# Redesigning a minibinder against a Roadblock/LAMTOR2 domain protein

The target is the Roadblock/LAMTOR2 domain-containing protein from Candidatus Nitrosotenuis uzonensis.

Target sequence: MTSMSITSSEVESQMAQIGIMTLTIINKRGRVIDSFGEGKMSISKEKKEMLFIQTALQCSMQDEQDDDFGKMQFLLTKRDKSKFVCKQISKDRIVVAIATNLSDDIAVIQYVENLKKIYDQAYSGVNT

Starting binder: QSDRLQAESLERFFREWLEEIQRDPGLYSREDKRVFYRVVKRYAERFGSPDLRELLEEAKALL

Predicted complex (target, then binder):
Amino acid sequence: MTSMSITSSEVESQMAQIGIMTLTIINKRGRVIDSFGEGKMSISKEKKEMLFIQTALQCSMQDEQDDDFGKMQFLLTKRDKSKFVCKQISKDRIVVAIATNLSDDIAVIQYVENLKKIYDQAYSGVNT
Amino acid sequence: QSDRLQAESLERFFREWLEEIQRDPGLYSREDKRVFYRVVKRYAERFGSPDLRELLEEAKALL
């Protein structure tokens, strides 16, 4: 679980420092495995379900480009109200960070990259 | 061209998910099956392809 290396309160403290409103770990079908900061976004449960399924689908479609261009490292979507950074951190886990539009793009990306590193160290080979 | 490739990827995504549920139905709660049905229904209604209609009927049968 995400809690093996760091606590939920540590994650939420780090998120606040960077400007990440929610951090969600989904599986390859868009189902929520773990979630931090859920109360900070005012969207319906149904809209969240669709968002995460569409994110998983988008990642699946992007994987079709891997042979020609290498693996996708992250996807950044910049909107006027928010930023979405997502990254596949294992075979069956995708991190989705939703941050304020005032956050630093690089800081959000680096935090998501760090989560992959933690997962690789803790779960090497388990999720393949 | 692009739309056809997206439709094929969409169907493959849902077909693989359906096969996972059918292979191990005890690992999927009623809520999991309802979410799958709801998502397939949305895309079947939006795109209307025969393949998505077939998937929708199979998803309904899981409930």

No experiment stands behind these structures or binding outcomes; all are predictions.

## 1. E20G

The binder replacement E20G is expected to hurt. In the parent sequence, E20 on helix 1 forms salt bridges with target K28 and R29, whereas the mutant cannot be placed reliably. Glycine removes the carboxylate and tends to loosen a helix, and either effect could matter. E20 stays.

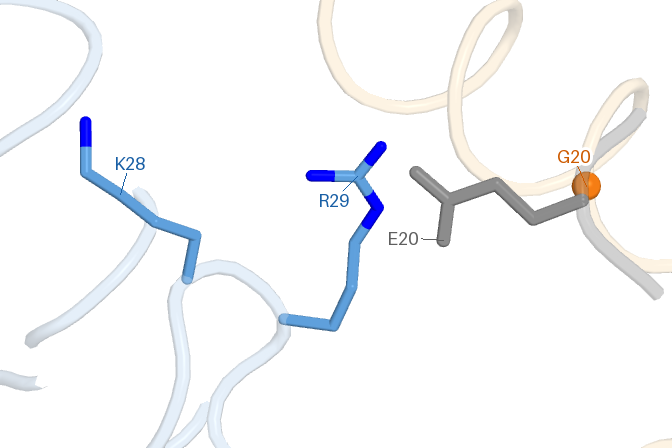
Binder E20G beside target K28 and R29, with the old side chain in gray, the new in orange and target residues in blue. The close-ups each come from a single predicted structure, whose polar contacts are dashed; only those that persist from model to model count as bonds in the text.

## 2. L10V, W17Y and Y43L

Together, L10V, W17Y and Y43L leave predicted binding about level. Binder V10 still rests on target L57, while Y17 keeps target R29 but loses I53. On helix 2, L43 gives up the hydrogen bond to target Q54 and only grazes L57. Binder F13 loses target R29, but F14 picks up target I53, which may compensate. The parent sequence is kept.

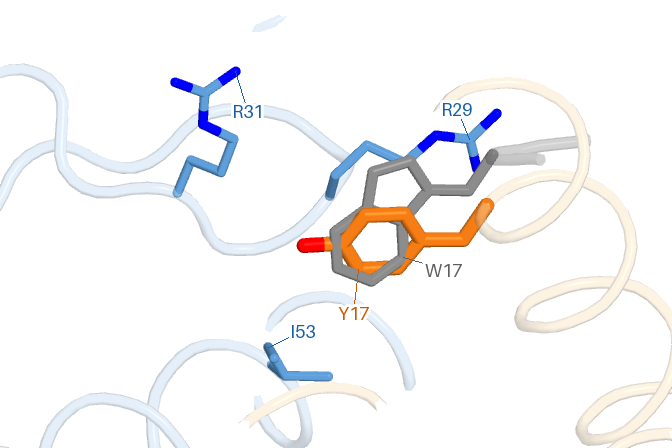
Binder W17Y with target R29, R31 and I53.

## 3. Q6N, E16D and D32K

The mutant carrying Q6N, E16D and D32K is inferior by the score and is dropped. In the parent sequence, Q6 lies against target M61, while E16 and D32 pair with target R29 and R31 respectively. The mutant has no dependable pose, but shortening two side chains and facing an arginine with lysine are all plausible costs.

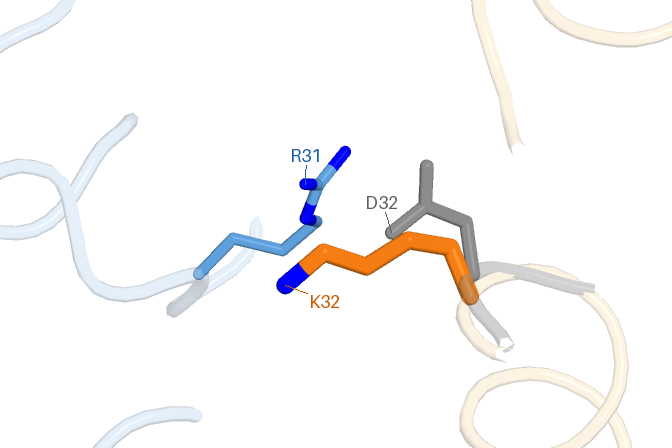
Binder D32K near target R31, with the mutant laid onto the parent's pose.

## 4. Q6I, E16D and V35K

With Q6I, E16D and V35K, the design is less likely to bind, by the model. Binder V35 on helix 2 only brushes target E49 and I53. A lysine there might pair with the glutamate, yet no convincing complex emerges. The changes facing target M61 and R29 could equally be responsible, and none of the three is kept.

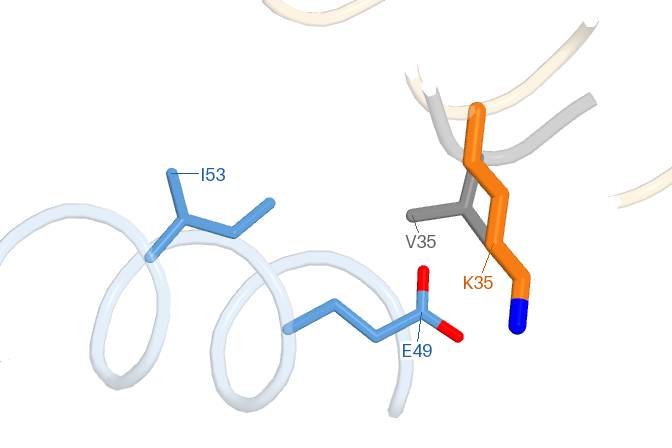
Binder V35K with target E49 and I53.

## 5. D3S, Q6T and E16K

Combining D3S, Q6T and E16K is expected to hurt, so the parent sequence stands. Binder D3 has no steady partner, and Q6 covers target M61. E16K puts a positive charge where an acid paired with target R29. Repulsion is a reasonable suspicion, although the pose is too uncertain to confirm it.

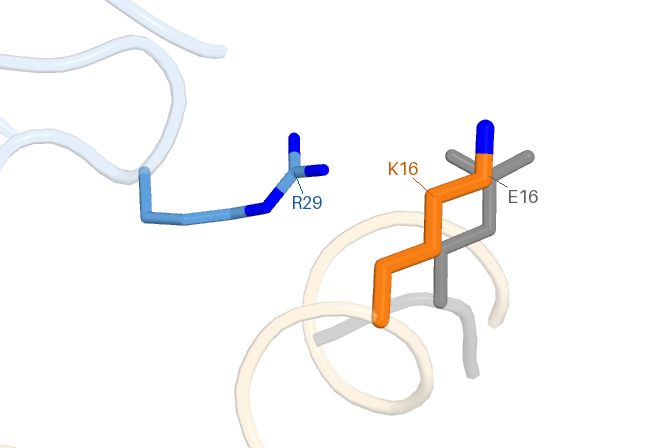
Binder E16K beside target R29.

## 6. V35I

V35I alone is roughly equivalent by the score. The extra carbon turns a light touch on target E49 and I53 into packing against E49. More bulk here apparently buys little, and valine remains.

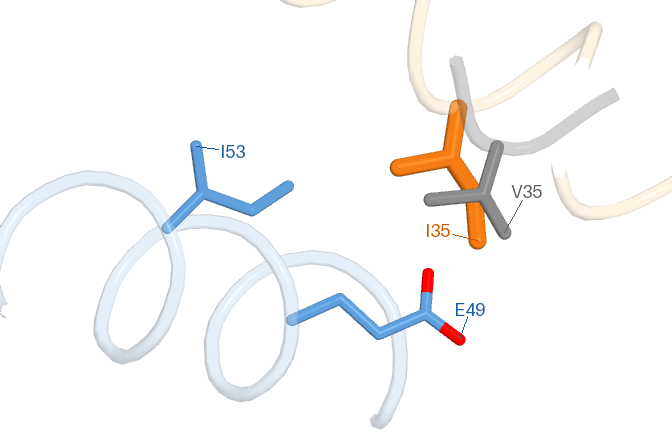
Binder V35I with target E49 and I53.

## 7. W17Q, E20W and R42L

The model finds the W17Q, E20W and R42L mutant less likely to bind, and it is discarded. It removes the binder's indole from target R29 and I53, the acid from target K28 and R29, and the long arginine chain from target M50. No clear pose survives, and the loss cannot be apportioned among the three.

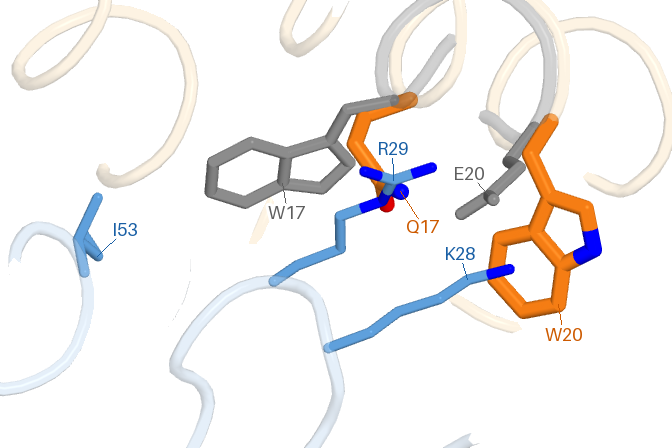
Binder E20W and W17Q near target K28, R29 and I53, superposed on the parent's pose.

## 8. F13W and V39A

The pair F13W and V39A is superior by the score. Binder F13 on helix 1 lies against target R29, A56, L57 and S60. W13 keeps the first three and reaches target I53 instead of S60. On helix 2, A39 still meets I53, although binder Y43 loses its hydrogen bond to target Q54.

Both new side chains touch the same target isoleucine, so the smaller alanine may make room for the larger ring. Neither is tested alone, and both enter the parent sequence.

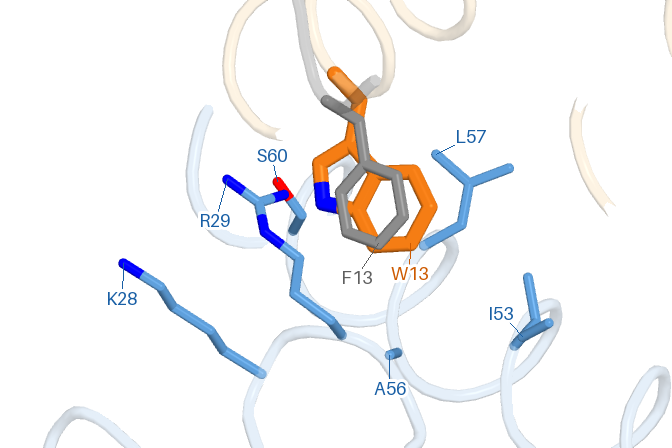
Binder F13W among target K28, R29, I53, A56, L57 and S60.

## 9. W13Y, E31Q and A39K

W13Y, E31Q and A39K together are expected to hurt badly and are not kept. Neutralizing binder E31 should ease repulsion from target E49, but the mutant finds no reliable placement. Tyrosine offers less surface to target I53, A56 and L57, and K39 brings bulk and charge toward that same nonpolar patch. Those costs probably outweigh any relief.

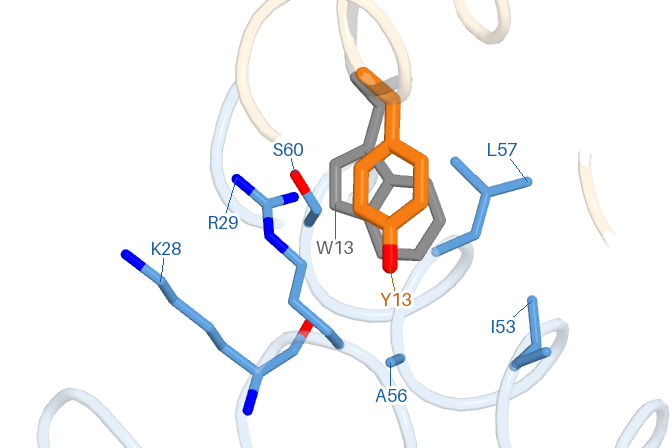
Binder W13Y laid onto the parent's pose, near target R29, I53, A56 and L57.

## 10. E16L

By the model, E16L makes the design far less likely to bind. Binder E16 now only skims target R29, so direct contact hardly explains why the mutant loses a credible pose. The acid may complement the target's basic loop at longer range, or simply keep this edge of helix 1 polar. Glutamate is retained.

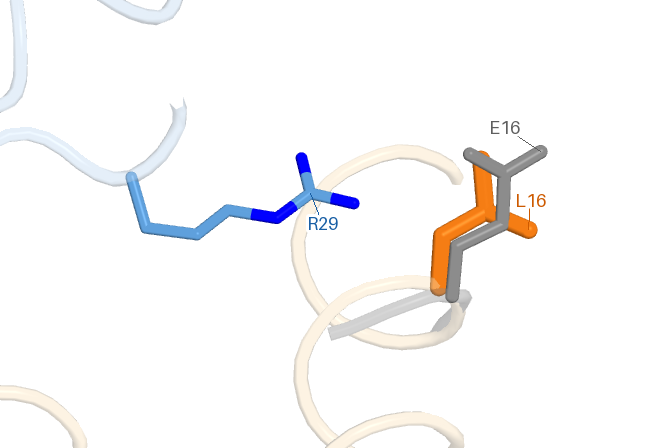
Binder E16L beside target R29.

## 11. Q6V, V35A and Y43D

The Q6V, V35A and Y43D mutant is far inferior by the score and is set aside. In the parent sequence, Q6 grazes target M61, V35 sits against target R31 and E49, and Y43 covers target M50. All three side chains shrink, which could strip away packing, but without a trustworthy pose the cause is unresolved.

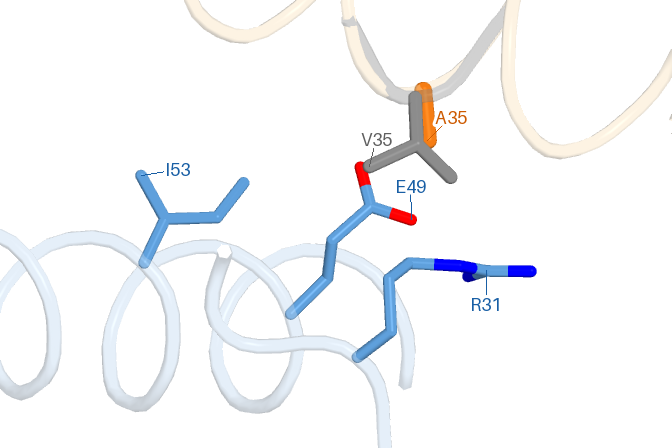
Binder V35A near target R31, E49 and I53, overlaid on the parent's pose.

## 12. Q6R, E16R and Y43L

Introducing Q6R, E16R and Y43L is expected to hurt greatly, and the parent sequence stays. Helix 1 gains arginines near target M61 and R29, while helix 2 loses its ring against target M50. The mutant cannot be positioned with confidence. Losing the binder's acid at 16 is a likely contributor, given the result for E16L alone.

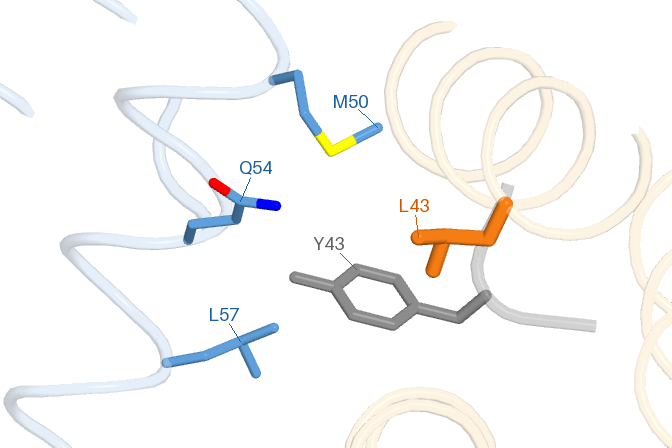
Binder Y43L with target M50, Q54 and L57.

## 13. R42H

R42H makes the design more likely to bind, by the model, and is carried forward. Both side chains lie against target M50 from helix 2, so the contacts alone do not explain the gain. A compact ring may suit methionine better than a flexible, charged chain does.

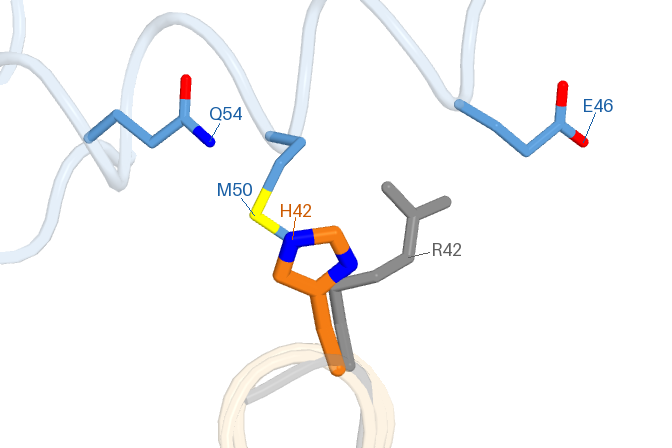
Binder R42H with target E46, M50 and Q54.

## 14. L10H, V35A and F36L

As a group, L10H, V35A and F36L are expected to help, and they join the parent sequence. Binder H10 keeps target L57 and adds M61. A35 meets target R31 as well as E49, while position 36 has no steady target contact before or after.

Elsewhere, binder F14 gains target I53, and W17 gains target R31 and I53. Binder S9 leaves target M61, and binder E31 is no longer close to the like charge of target E49. This suggests that the helices settle differently, though no single replacement can take the credit.

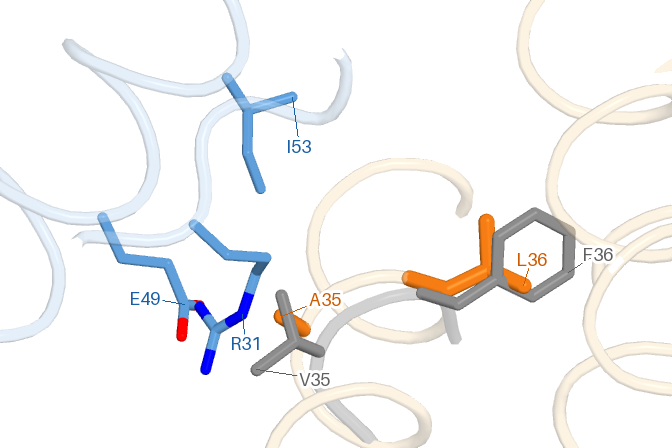
Binder V35A and F36L with target R31, E49 and I53.

## 15. L27G, Y43D and R46K

The mutant with L27G, Y43D and R46K is superior by the score and becomes the parent sequence. Binder positions 27, in a loop, and 46, on helix 2, make no steady target contact. Y43 has by now regained its hydrogen bond to target Q54, and D43 trades it for a glancing touch on M50. Binder A39 gains packing on target M50, while W13 loses a backbone hydrogen bond to target R29.

These exchanges do not clearly account for the improvement. V35A and Y43D are now both accommodated, so the result for mutant 11 may reflect Q6V or the different surrounding sequence.

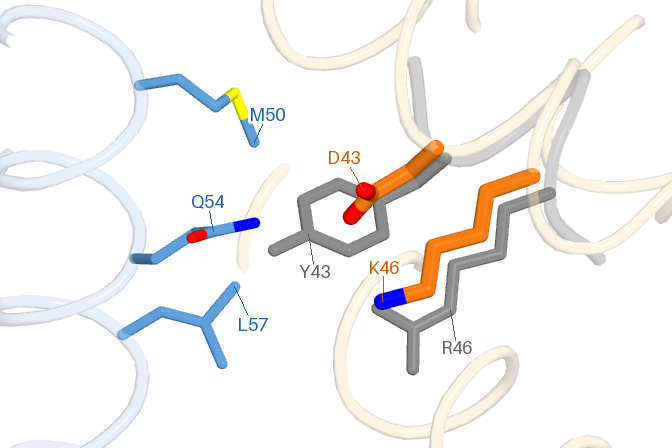
Binder Y43D and R46K with target M50, Q54 and L57.

## 16. Q1H

Q1H is expected to make little difference. Neither side chain engages the target steadily from the binder's N-terminus, and glutamine stays.

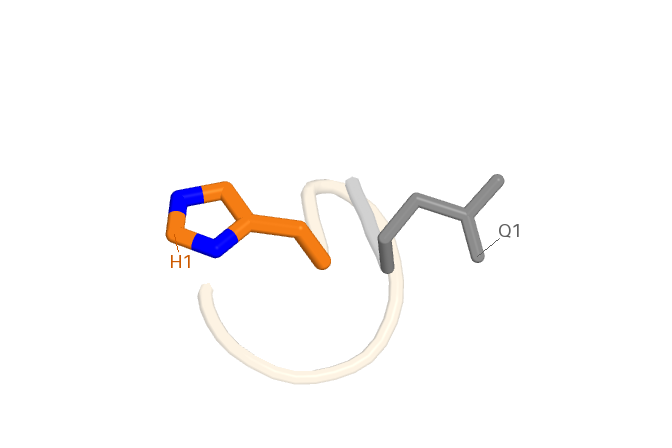
Binder Q1H, with no target residue close enough to draw.

## 17. L56A

With L56A, the design is about as likely to bind, by the model. This binder position on helix 3 has no lasting target contact with either side chain, which fits the neutral result. The replacement is not adopted.

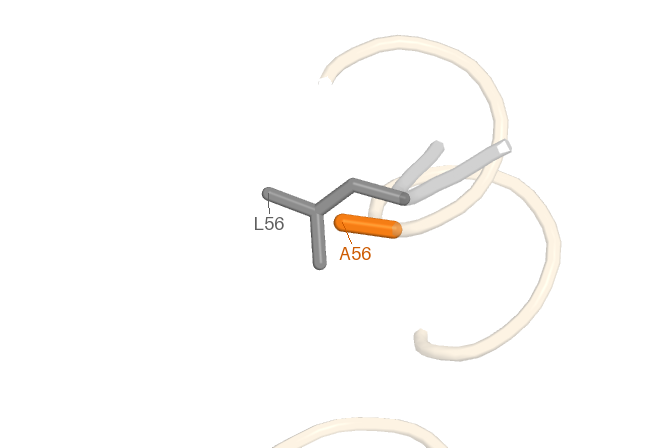
Binder L56A, with no target residue within drawing range.

## The final design and what the target wants

The best design is mutant 15, far superior to the start by the score and with a confidently predicted interface. It carries L10H, F13W, L27G, V35A, F36L, V39A, R42H, Y43D and R46K.

Final binder: QSDRLQAESHERWFREWLEEIQRDPGGYSREDKRALYRAVKHDAEKFGSPDLRELLEEAKALL

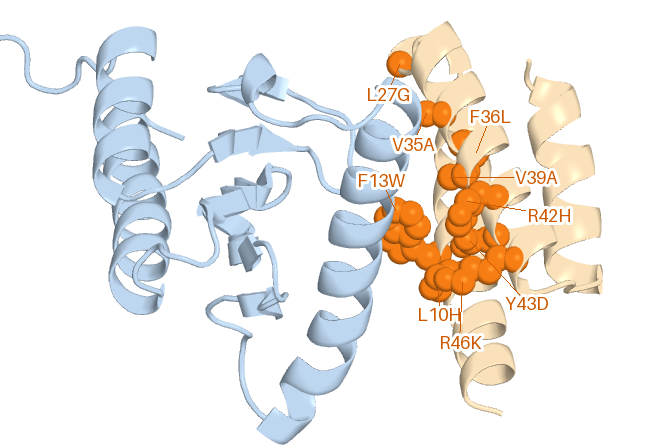
The final complex, with the target pale blue, the binder pale orange and side chains that differ from the start as orange spheres.

The predictions favor an aromatic face on binder helix 1, laid over the target's nonpolar helical patch. Binder W13 is central, covering target R29, I53, A56, L57 and S60 and hydrogen bonding to S60. Around it, H10 meets target L57, F14 meets target I53 and L57, and W17 spans target R29, R31 and I53. On helix 2, they favor small side chains at 35 and 39, against target R31, E49, M50 and I53, and histidine at 42 against target M50. Of the retained replacements, only R42H shows its benefit alone.

Around this core, the predictions favor complementary charges. Binder E20 pairs with target K28 and R29, and D32 with target R31, while binder R12 and R38 pair with target E64 and E49 respectively. Glutamate is also preferred at binder position 16 despite its light contact, whereas the hydrogen bond to target Q54 appears dispensable.

The clearest changes to avoid are those that remove binder E16 or E20. On the weaker evidence of combined replacements, the predictions also disfavor positive charges facing the target's basic loop, and lysine at binder positions 35 or 39 beside target I53.